A leucine next to the C-terminal end of the target chain, shikimate kinase from Acinetobacter, marks the site addressed here. It lies in a short tail beyond the last helix, where a 126-residue nanobody (VHH) is modelled to dock. All structures and effects on binding are computed estimates, presumably reasonable, and none has been measured.

Target sequence: MIIHFIGPGGAGKTTTAIHLAQKIGVSYHDLDQCFLTAEGNISQYINKNSYSGYAIRNIQLYLKIRESLDPTRLNIIVCSSGFMTYQIDICPSYKKIRQEIESNPFTFLLIPSLEIESCTKEIIRRQLKRSYLDSSIEKEEKKIRSRFPIFIDFKCKKILTNDNPENIAEVIYTHLLDLIPLT

Starting nanobody: DVQLVESGGGLVQAGGSLRVSCAASGRNVRISAVGWFRQAPGKEREFVAAIKVVSGNTYYADSVKGRFTISRDSAKNTVYLQMNSLKPEDTAVYYCAAQVKSGDRDVYDPDNYNYWGQGTQVTVSS

Predicted starting complex, target first:
Amino acid sequence: MIIHFIGPGGAGKTTTAIHLAQKIGVSYHDLDQCFLTAEGNISQYINKNSYSGYAIRNIQLYLKIRESLDPTRLNIIVCSSGFMTYQIDICPSYKKIRQEIESNPFTFLLIPSLEIESCTKEIIRRQLKRSYLDSSIEKEEKKIRSRFPIFIDFKCKKILTNDNPENIAEVIYTHLLDLIPLT
Amino acid sequence: DVQLVESGGGLVQAGGSLRVSCAASGRNVRISAVGWFRQAPGKEREFVAAIKVVSGNTYYADSVKGRFTISRDSAKNTVYLQMNSLKPEDTAVYYCAAQVKSGDRDVYDPDNYNYWGQGTQVTVSS
Repeated sequence: MIIHFIGPGGAGKTTTAIHLAQKIGVSYHDLDQCFLTAEGNISQYINKNSYSGYAIRNIQLYLKIRESLDPTRLNIIVCSSGFMTYQIDICPSYKKIRQEIESNPFTFLLIPSLEIESCTKEIIRRQLKRSYLDSSIEKEEKKIRSRFPIFIDFKCKKILTNDNPENIAEVIYTHLLDLIPLT
Repeated sequence: DVQLVESGGGLVQAGGSLRVSCAASGRNVRISAVGWFRQAPGKEREFVAAIKVVSGNTYYADSVKGRFTISRDSAKNTVYLQMNSLKPEDTAVYYCAAQVKSGDRDVYDPDNYNYWGQGTQVTVSS
């Protein structure tokens, strides 16, 4: 059984995954961290290999993680912010992977708001507080806005990240109890 | 409220096997863990085994480890305790119990369980 966290950058996916994994005693796997370990800096990789090259490699790494997991154990996979937003024909396997993640009852979209203006504003505010945000705010805002309709259209459970990560993890835990109830 | 009903107790010879069941029923209660406890005459209730609902993680008392297996069947709202290589010392009333909401509570302490069944007798003859 695999829990997927999807959503835009700055939505709190990794922080929430850490708290949830600790709370329920399971492992989490961060796809961006796995990419960093395997290939190095993502931005440098994109500059060298194009975004399409990065996306194809990221899909391969996702499959490698998924295939390495014990199917009898519960695991959390934190997807990269763009992972569910690639062009559908980017590689032969991607359409099926995206459909499997979307239809999985344990997939959660983490997002600050379901309203595009509030969501964009909040993500930008969070990213400005980080030491590594240094590029064009206009470019980042465009990226968030272009991806927002794609995320909202997914048929998966949506979790607002409008609280501290520990409380968000508790909300997700409550949903997991409802999905696999003993009563 | 949650109701827990044990079944499958009985008389068995030493070395034998028995499976006890705990059927859970009720409304709007989020069970986070199910535990089995046992009480022999004149003794305190003691922990036997537990399973956490979300993770599937299992926990066993040292005295039953390797002989007993806890499992669940969510399709039937039932938790099972398979008891193998039974000894006369395993003779007791077996109770199932449920924790609600918290996923990180200690499973070994009976005070952490909110709901209790009425028990099923297990008797192991020499």

Numbering is sequential along each chain and follows no antibody scheme. In the starting design, target Leu182 nestles among binder Ala24, Arg72, Asn77 and Val79 of the framework and Ile31 of CDR1. Binder Arg72 also hydrogen-bonds to the backbone of target Ile180 and Pro181. Binder Arg30 (CDR1) and Val54 (CDR2) rest on the last helix, while binder Val29 and Gly103 make backbone hydrogen bonds to target Thr183 and Tyr173, respectively.

Incorporating G103F is predicted to leave affinity about the same. In place of the CDR3 glycine's backbone hydrogen bond, phenylalanine lies against target Leu20, Lys23, Ile24, Ala169, Glu170 and Tyr173. The backbone of binder Ser102 now bonds to Tyr173, and binder Asn77 to the backbone of target Leu182. These added contacts bring no evident benefit, and the starting design is retained.

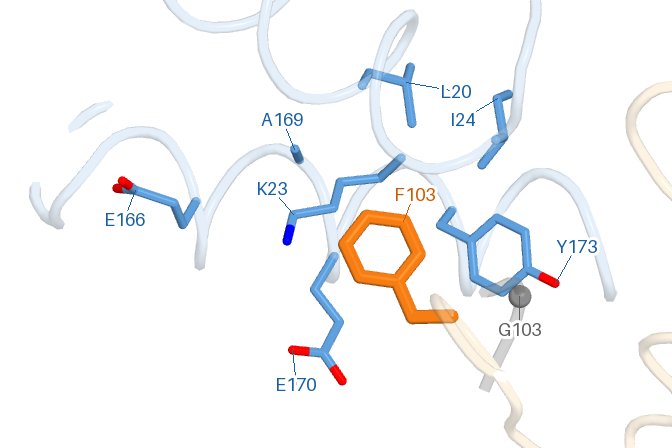
G103F with target Leu20, Lys23, Ile24, Glu170 and Tyr173, showing the old side chain in gray, the new one in orange and target residues in blue. In every panel, a dashed line is a polar contact in that particular model; the text counts only contacts that most of the models share.

Against the best design so far, the S32A variant loses on predicted affinity. Ser32 in CDR1 only grazes target Tyr173 and Leu177, and the alanine variant cannot be placed reliably on the target. Since only a hydroxyl is removed, that group may help to hold the loop in shape.

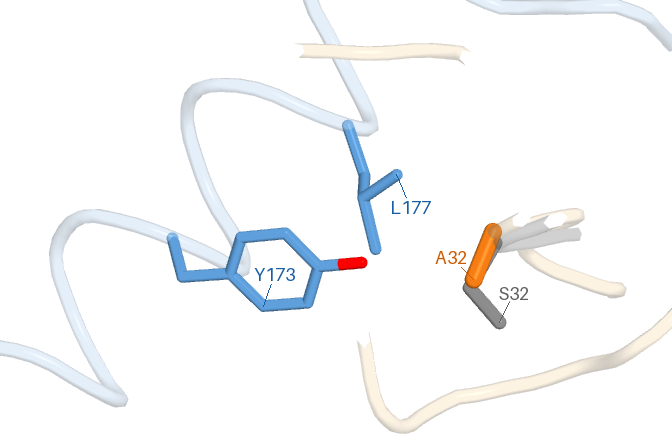
S32A beside target Tyr173 and Leu177.

The R30F variant is expected to bind much less avidly than the best design so far. Binder Arg30 lies along target Thr174 and Leu177 and forms a salt bridge with Asp178. No dependable binding mode emerges with phenylalanine, which offers nonpolar surface but no charge, so the missing salt bridge is a plausible cause.

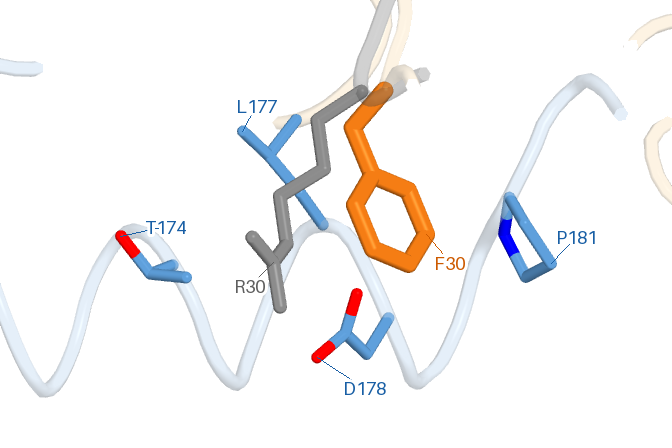
R30F laid onto the earlier design's pose, with target Thr174, Leu177, Asp178 and Pro181.

The G26S/S32I variant's modelled grip on the target is far looser than before. Both original CDR1 residues are peripheral, Gly26 brushing target Thr183 and Ser32 skirting Tyr173 and Leu177, and the new contacts are uncertain. Lost glycine flexibility or the bulk of isoleucine could disturb the loop, but the two effects cannot be separated.

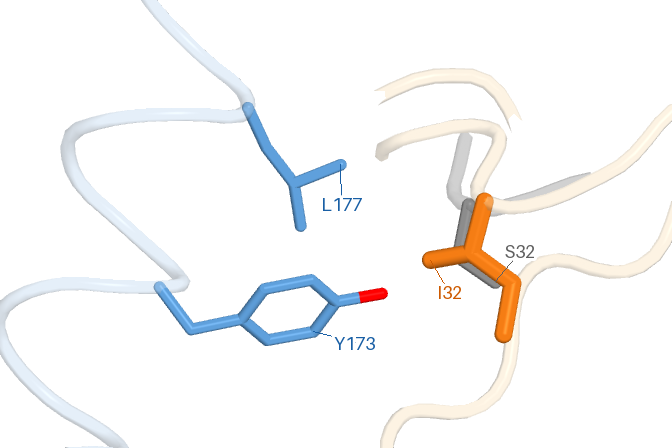
S32I with target Tyr173 and Leu177.

The K52R/S55T variant is predicted to bind the target far worse. In CDR2, Lys52 has no lasting target contact, and Ser55 just reaches target Ile24, Val26 and Leu74. The variant has no well-defined placement. Threonine's extra methyl group may crowd that surface, although either change could be responsible.

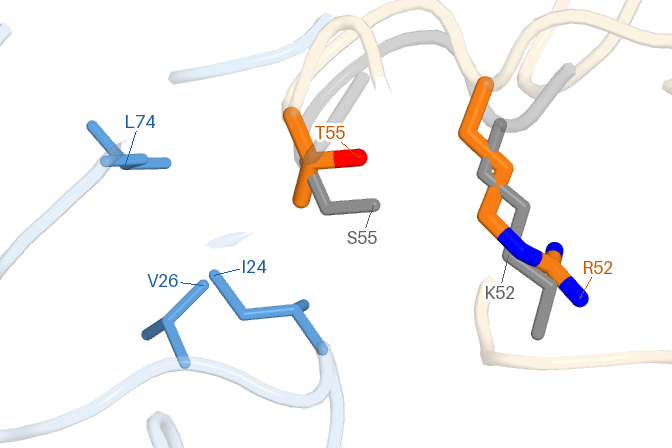
K52R/S55T with target Ile24, Val26 and Leu74.

For G103A versus the best design so far, the advantage in computed binding goes to the variant. Where glycine made a backbone hydrogen bond to target Tyr173, alanine sits against both Lys23 and Tyr173. A methyl group probably fills a small gap and restrains CDR3, whereas the extra contacts of phenylalanine may have come at an offsetting cost in fit. G103A is carried forward.

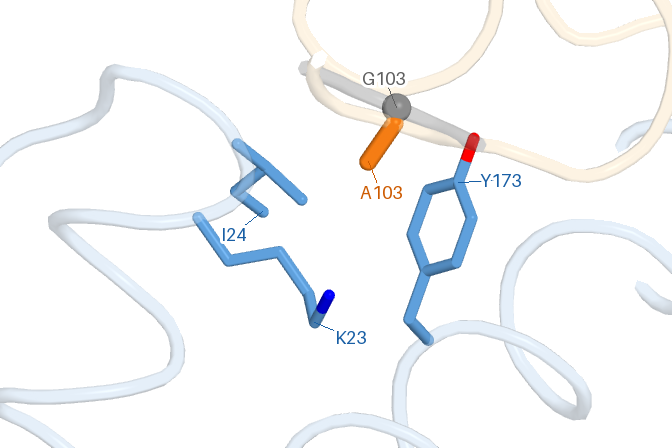
G103A with target Lys23, Ile24 and Tyr173.

Incorporating D104T/Y108R is predicted to boost affinity greatly. In CDR3, Asp104 scarcely meets target Lys23, whereas threonine settles against it, perhaps because its methyl group suits the lysine's aliphatic stem. Position 108 makes no stable target contact as either tyrosine or arginine. CDR1 contacts also shift: the backbone hydrogen bond to target Thr183 passes from binder Val29 to Arg27, and binder Asn28 gains a hydrogen bond to target Asp178. The backbone of binder Ser102 now bonds to target Tyr173. Neither change can be credited alone, and both join G103A in the best design so far.

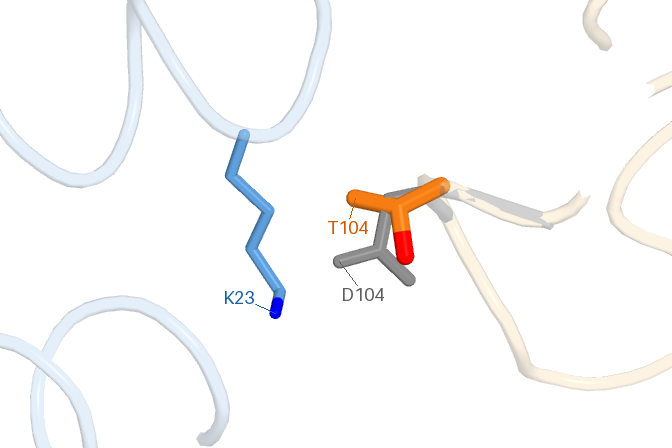
D104T beside target Lys23.

Against this new best design, the S55W variant loses heavily on predicted affinity. Serine makes only glancing contact with target Ile24, Val26 and Leu74, and with tryptophan the complex is poorly defined. Although this patch is hydrophobic, there is probably too little room for an indole ring, or the CDR2 turn may depend on serine.

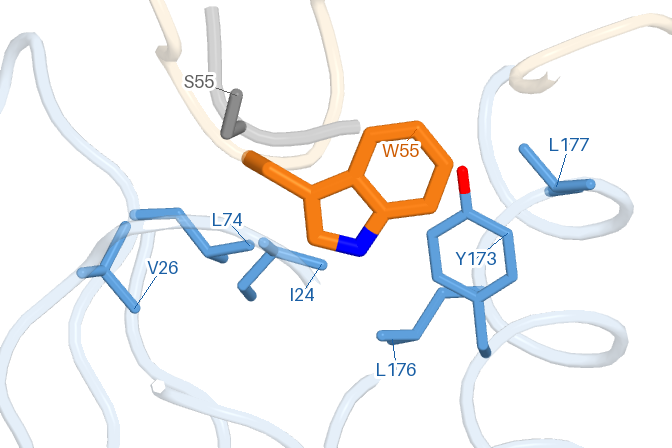
S55W with target Ile24, Val26, Leu74, Tyr173, Leu176 and Leu177.

The G26A/T104S variant is expected to bind far less avidly than the best design so far. Binder Gly26 lies at the fringe of target Thr183 and binder Thr104 against target Lys23, but their replacements cannot be located with confidence. Serine lacks the methyl group that may serve the lysine contact, while alanine restricts the CDR1 backbone, and either could matter.

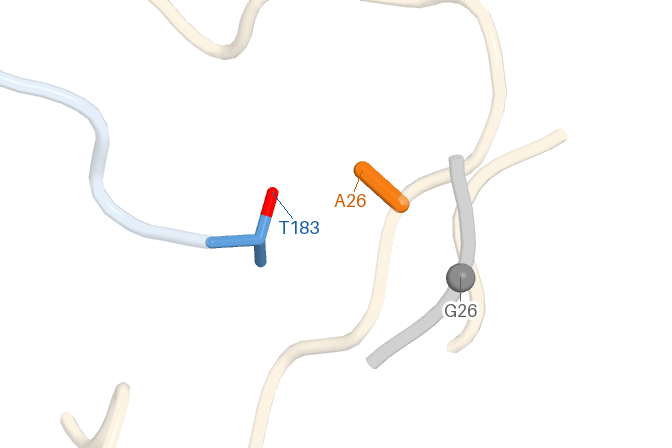
G26A near target Thr183.

The I31F/S55V variant's computed grip is much looser than before. Binder Ile31 lines the pocket for target Leu182, while binder Ser55 borders target Ile24, Val26 and Leu74. No reliable arrangement is found after the changes. Phenylalanine could overfill the pocket, and branched valine could strain the CDR2 turn.

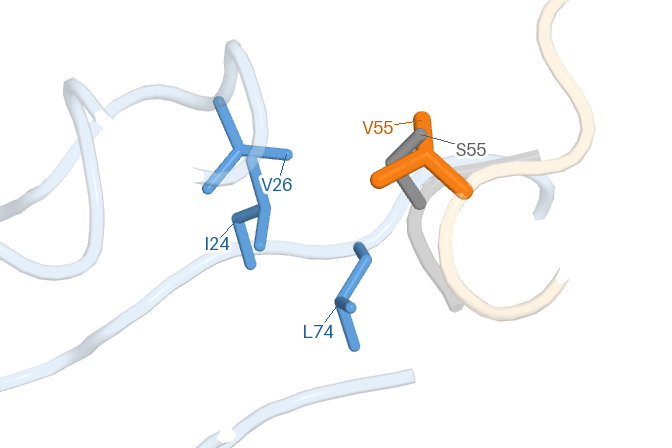
S55V with target Ile24, Val26 and Leu74.

The R30Y/A103L variant is modelled to bind the target far worse. It removes the arginine that pairs with target Asp178 and enlarges the alanine facing target Lys23 and Tyr173, leaving the docking uncertain. Given the result with R30F, losing the arginine may be explanation enough. Leucine cannot be blamed on size alone, since phenylalanine was tolerated at position 103 in the starting design.

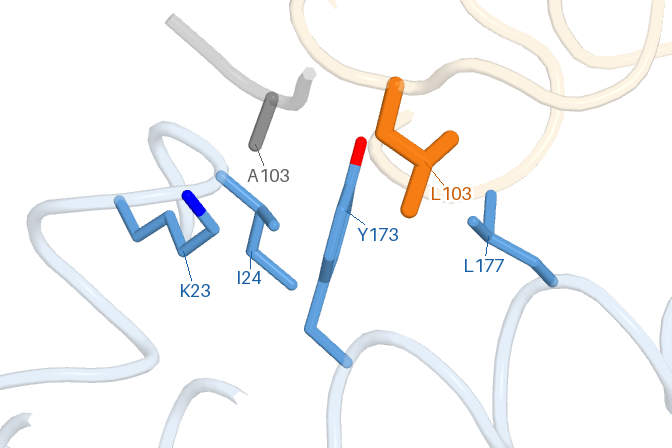
A103L with target Lys23, Ile24, Tyr173 and Leu177.

For A103S versus the best design so far, predicted binding strongly favors the existing design. Alanine's close contact with target Lys23 and Tyr173 dwindles to a light touch with serine. Binder Arg30 gains packing against target Asp178, but the hydrogen bonds from binder Arg27 to target Thr183 and from binder Asn28 to Asp178 disappear. A hydroxyl seems ill suited to a niche formed by an aromatic ring and a lysine stem.

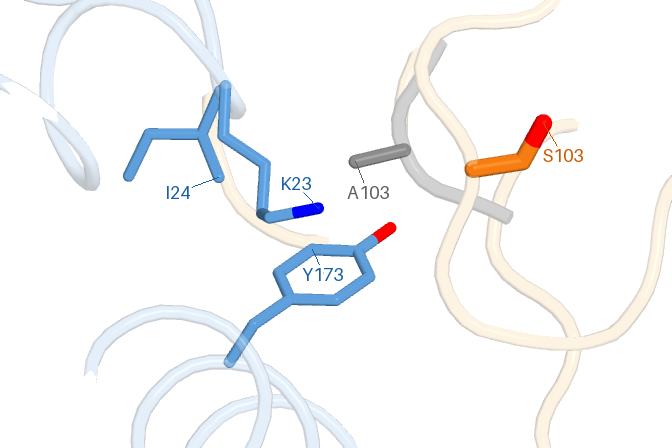
A103S with target Lys23, Ile24 and Tyr173.

Incorporating G26S/T104Y is predicted to reduce affinity sharply. The original residues meet target Thr183 faintly and Lys23 closely, respectively, and the variant yields no trustworthy contacts. Tyrosine may be too large at binder position 104. However, every variant replacing binder Gly26 has fared much worse, always alongside another change, so loss of the glycine is also a candidate.

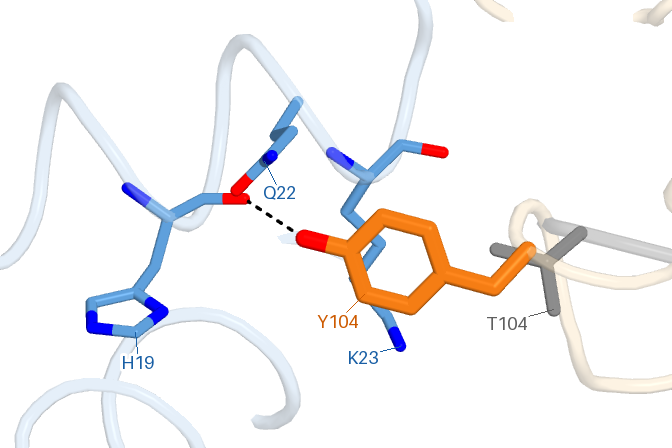
T104Y with target His19, Gln22 and Lys23.

Against the best design so far, the K52R variant loses on computed affinity. Neither lysine nor arginine at this CDR2 position holds a steady contact with the target, so the contacts do not explain the result. It does suggest that K52R contributed to the earlier loss with K52R/S55T.

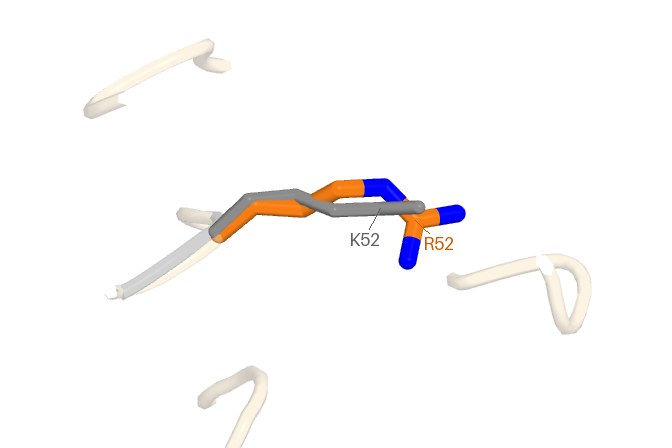
K52R, with no target residue close enough to be drawn.

The S102T variant is expected to bind much less avidly than the best design so far. Threonine keeps this CDR3 position's backbone hydrogen bond to target Tyr173, yet binder Arg27 and Asn28 lose their bonds to target Thr183 and Asp178. The added branch may shift the loops or the seating of the nanobody, with consequences for CDR1 like those of A103S.

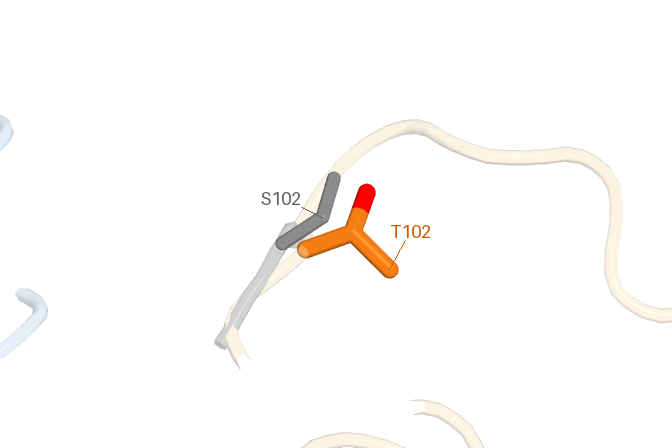
S102T, with no target residue within drawing distance.

The V29I/S55N variant's predicted grip is far looser than before. In the best design so far, Val29 of CDR1 only skims target Thr183, as binder Ser55 does target Ile24, Val26 and Leu74. The variant's position on the target is unresolved. Such slight contacts explain little, and either larger side chain may instead alter the shape of its loop.

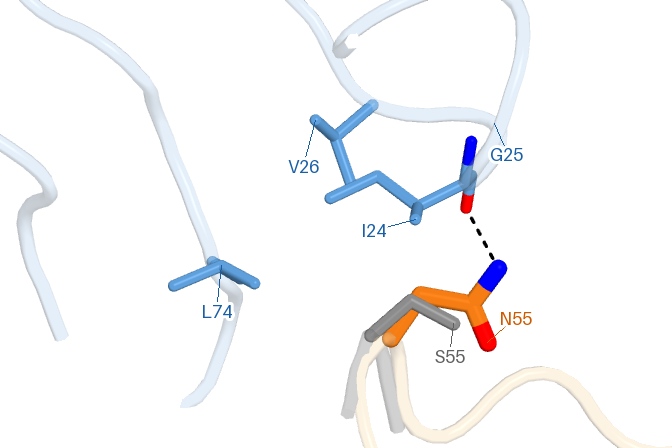
S55N with target Ile24, Gly25, Val26 and Leu74.

The best design overall is G103A/D104T/Y108R. It is predicted to bind far better than the starting nanobody, and its interface is modelled with confidence.

Final sequence: DVQLVESGGGLVQAGGSLRVSCAASGRNVRISAVGWFRQAPGKEREFVAAIKVVSGNTYYADSVKGRFTISRDSAKNTVYLQMNSLKPEDTAVYYCAAQVKSATRDVRDPDNYNYWGQGTQVTVSS

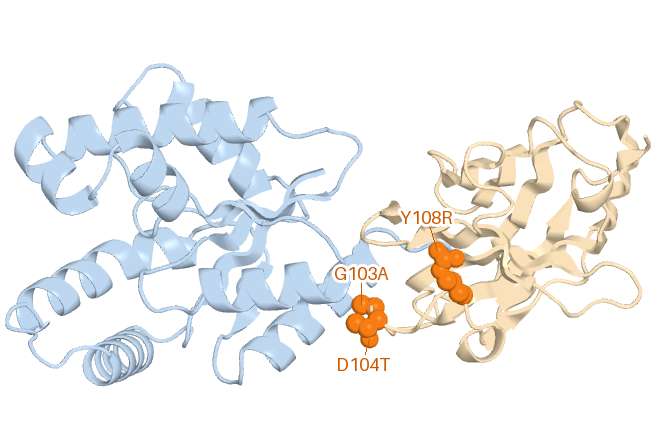
The final complex, with the target in pale blue, the binder in pale orange and the side chains of G103A/D104T/Y108R as orange spheres.

The predictions favor a binder that holds both the target's tail and the helix before it. Binder Ala24, Ile31, Val79 and Arg72 form a largely aliphatic pocket for target Leu182, with Arg72 also bonding to the tail's backbone. Along the helix, binder Val54 supplies a nonpolar contact with target Tyr173, Leu176 and Leu177, and binder Arg30 provides a long, positively charged side chain for Thr174, Leu177 and Asp178. Hydrogen bonds from binder Arg27, Asn28, Asn57 and Ser102 reach target Thr183, Asp178, the Gly25 backbone and Tyr173, respectively. Near target Lys23, the favored binder residues are a small nonpolar alanine at 103 and threonine at 104, the latter supported only in combination with Arg108.

The predictions argue against aromatic replacements for binder Arg30, serine at 103, threonine at 102, alanine at 32, arginine at 52 and tryptophan at 55. Binder Gly26, Val29 and Ile31 are also best left alone, although that evidence comes only from paired changes. Light contact is no sign of spare room at this site, since every variant that alters binder Gly26, Ser32 or Ser55 is predicted to bind worse.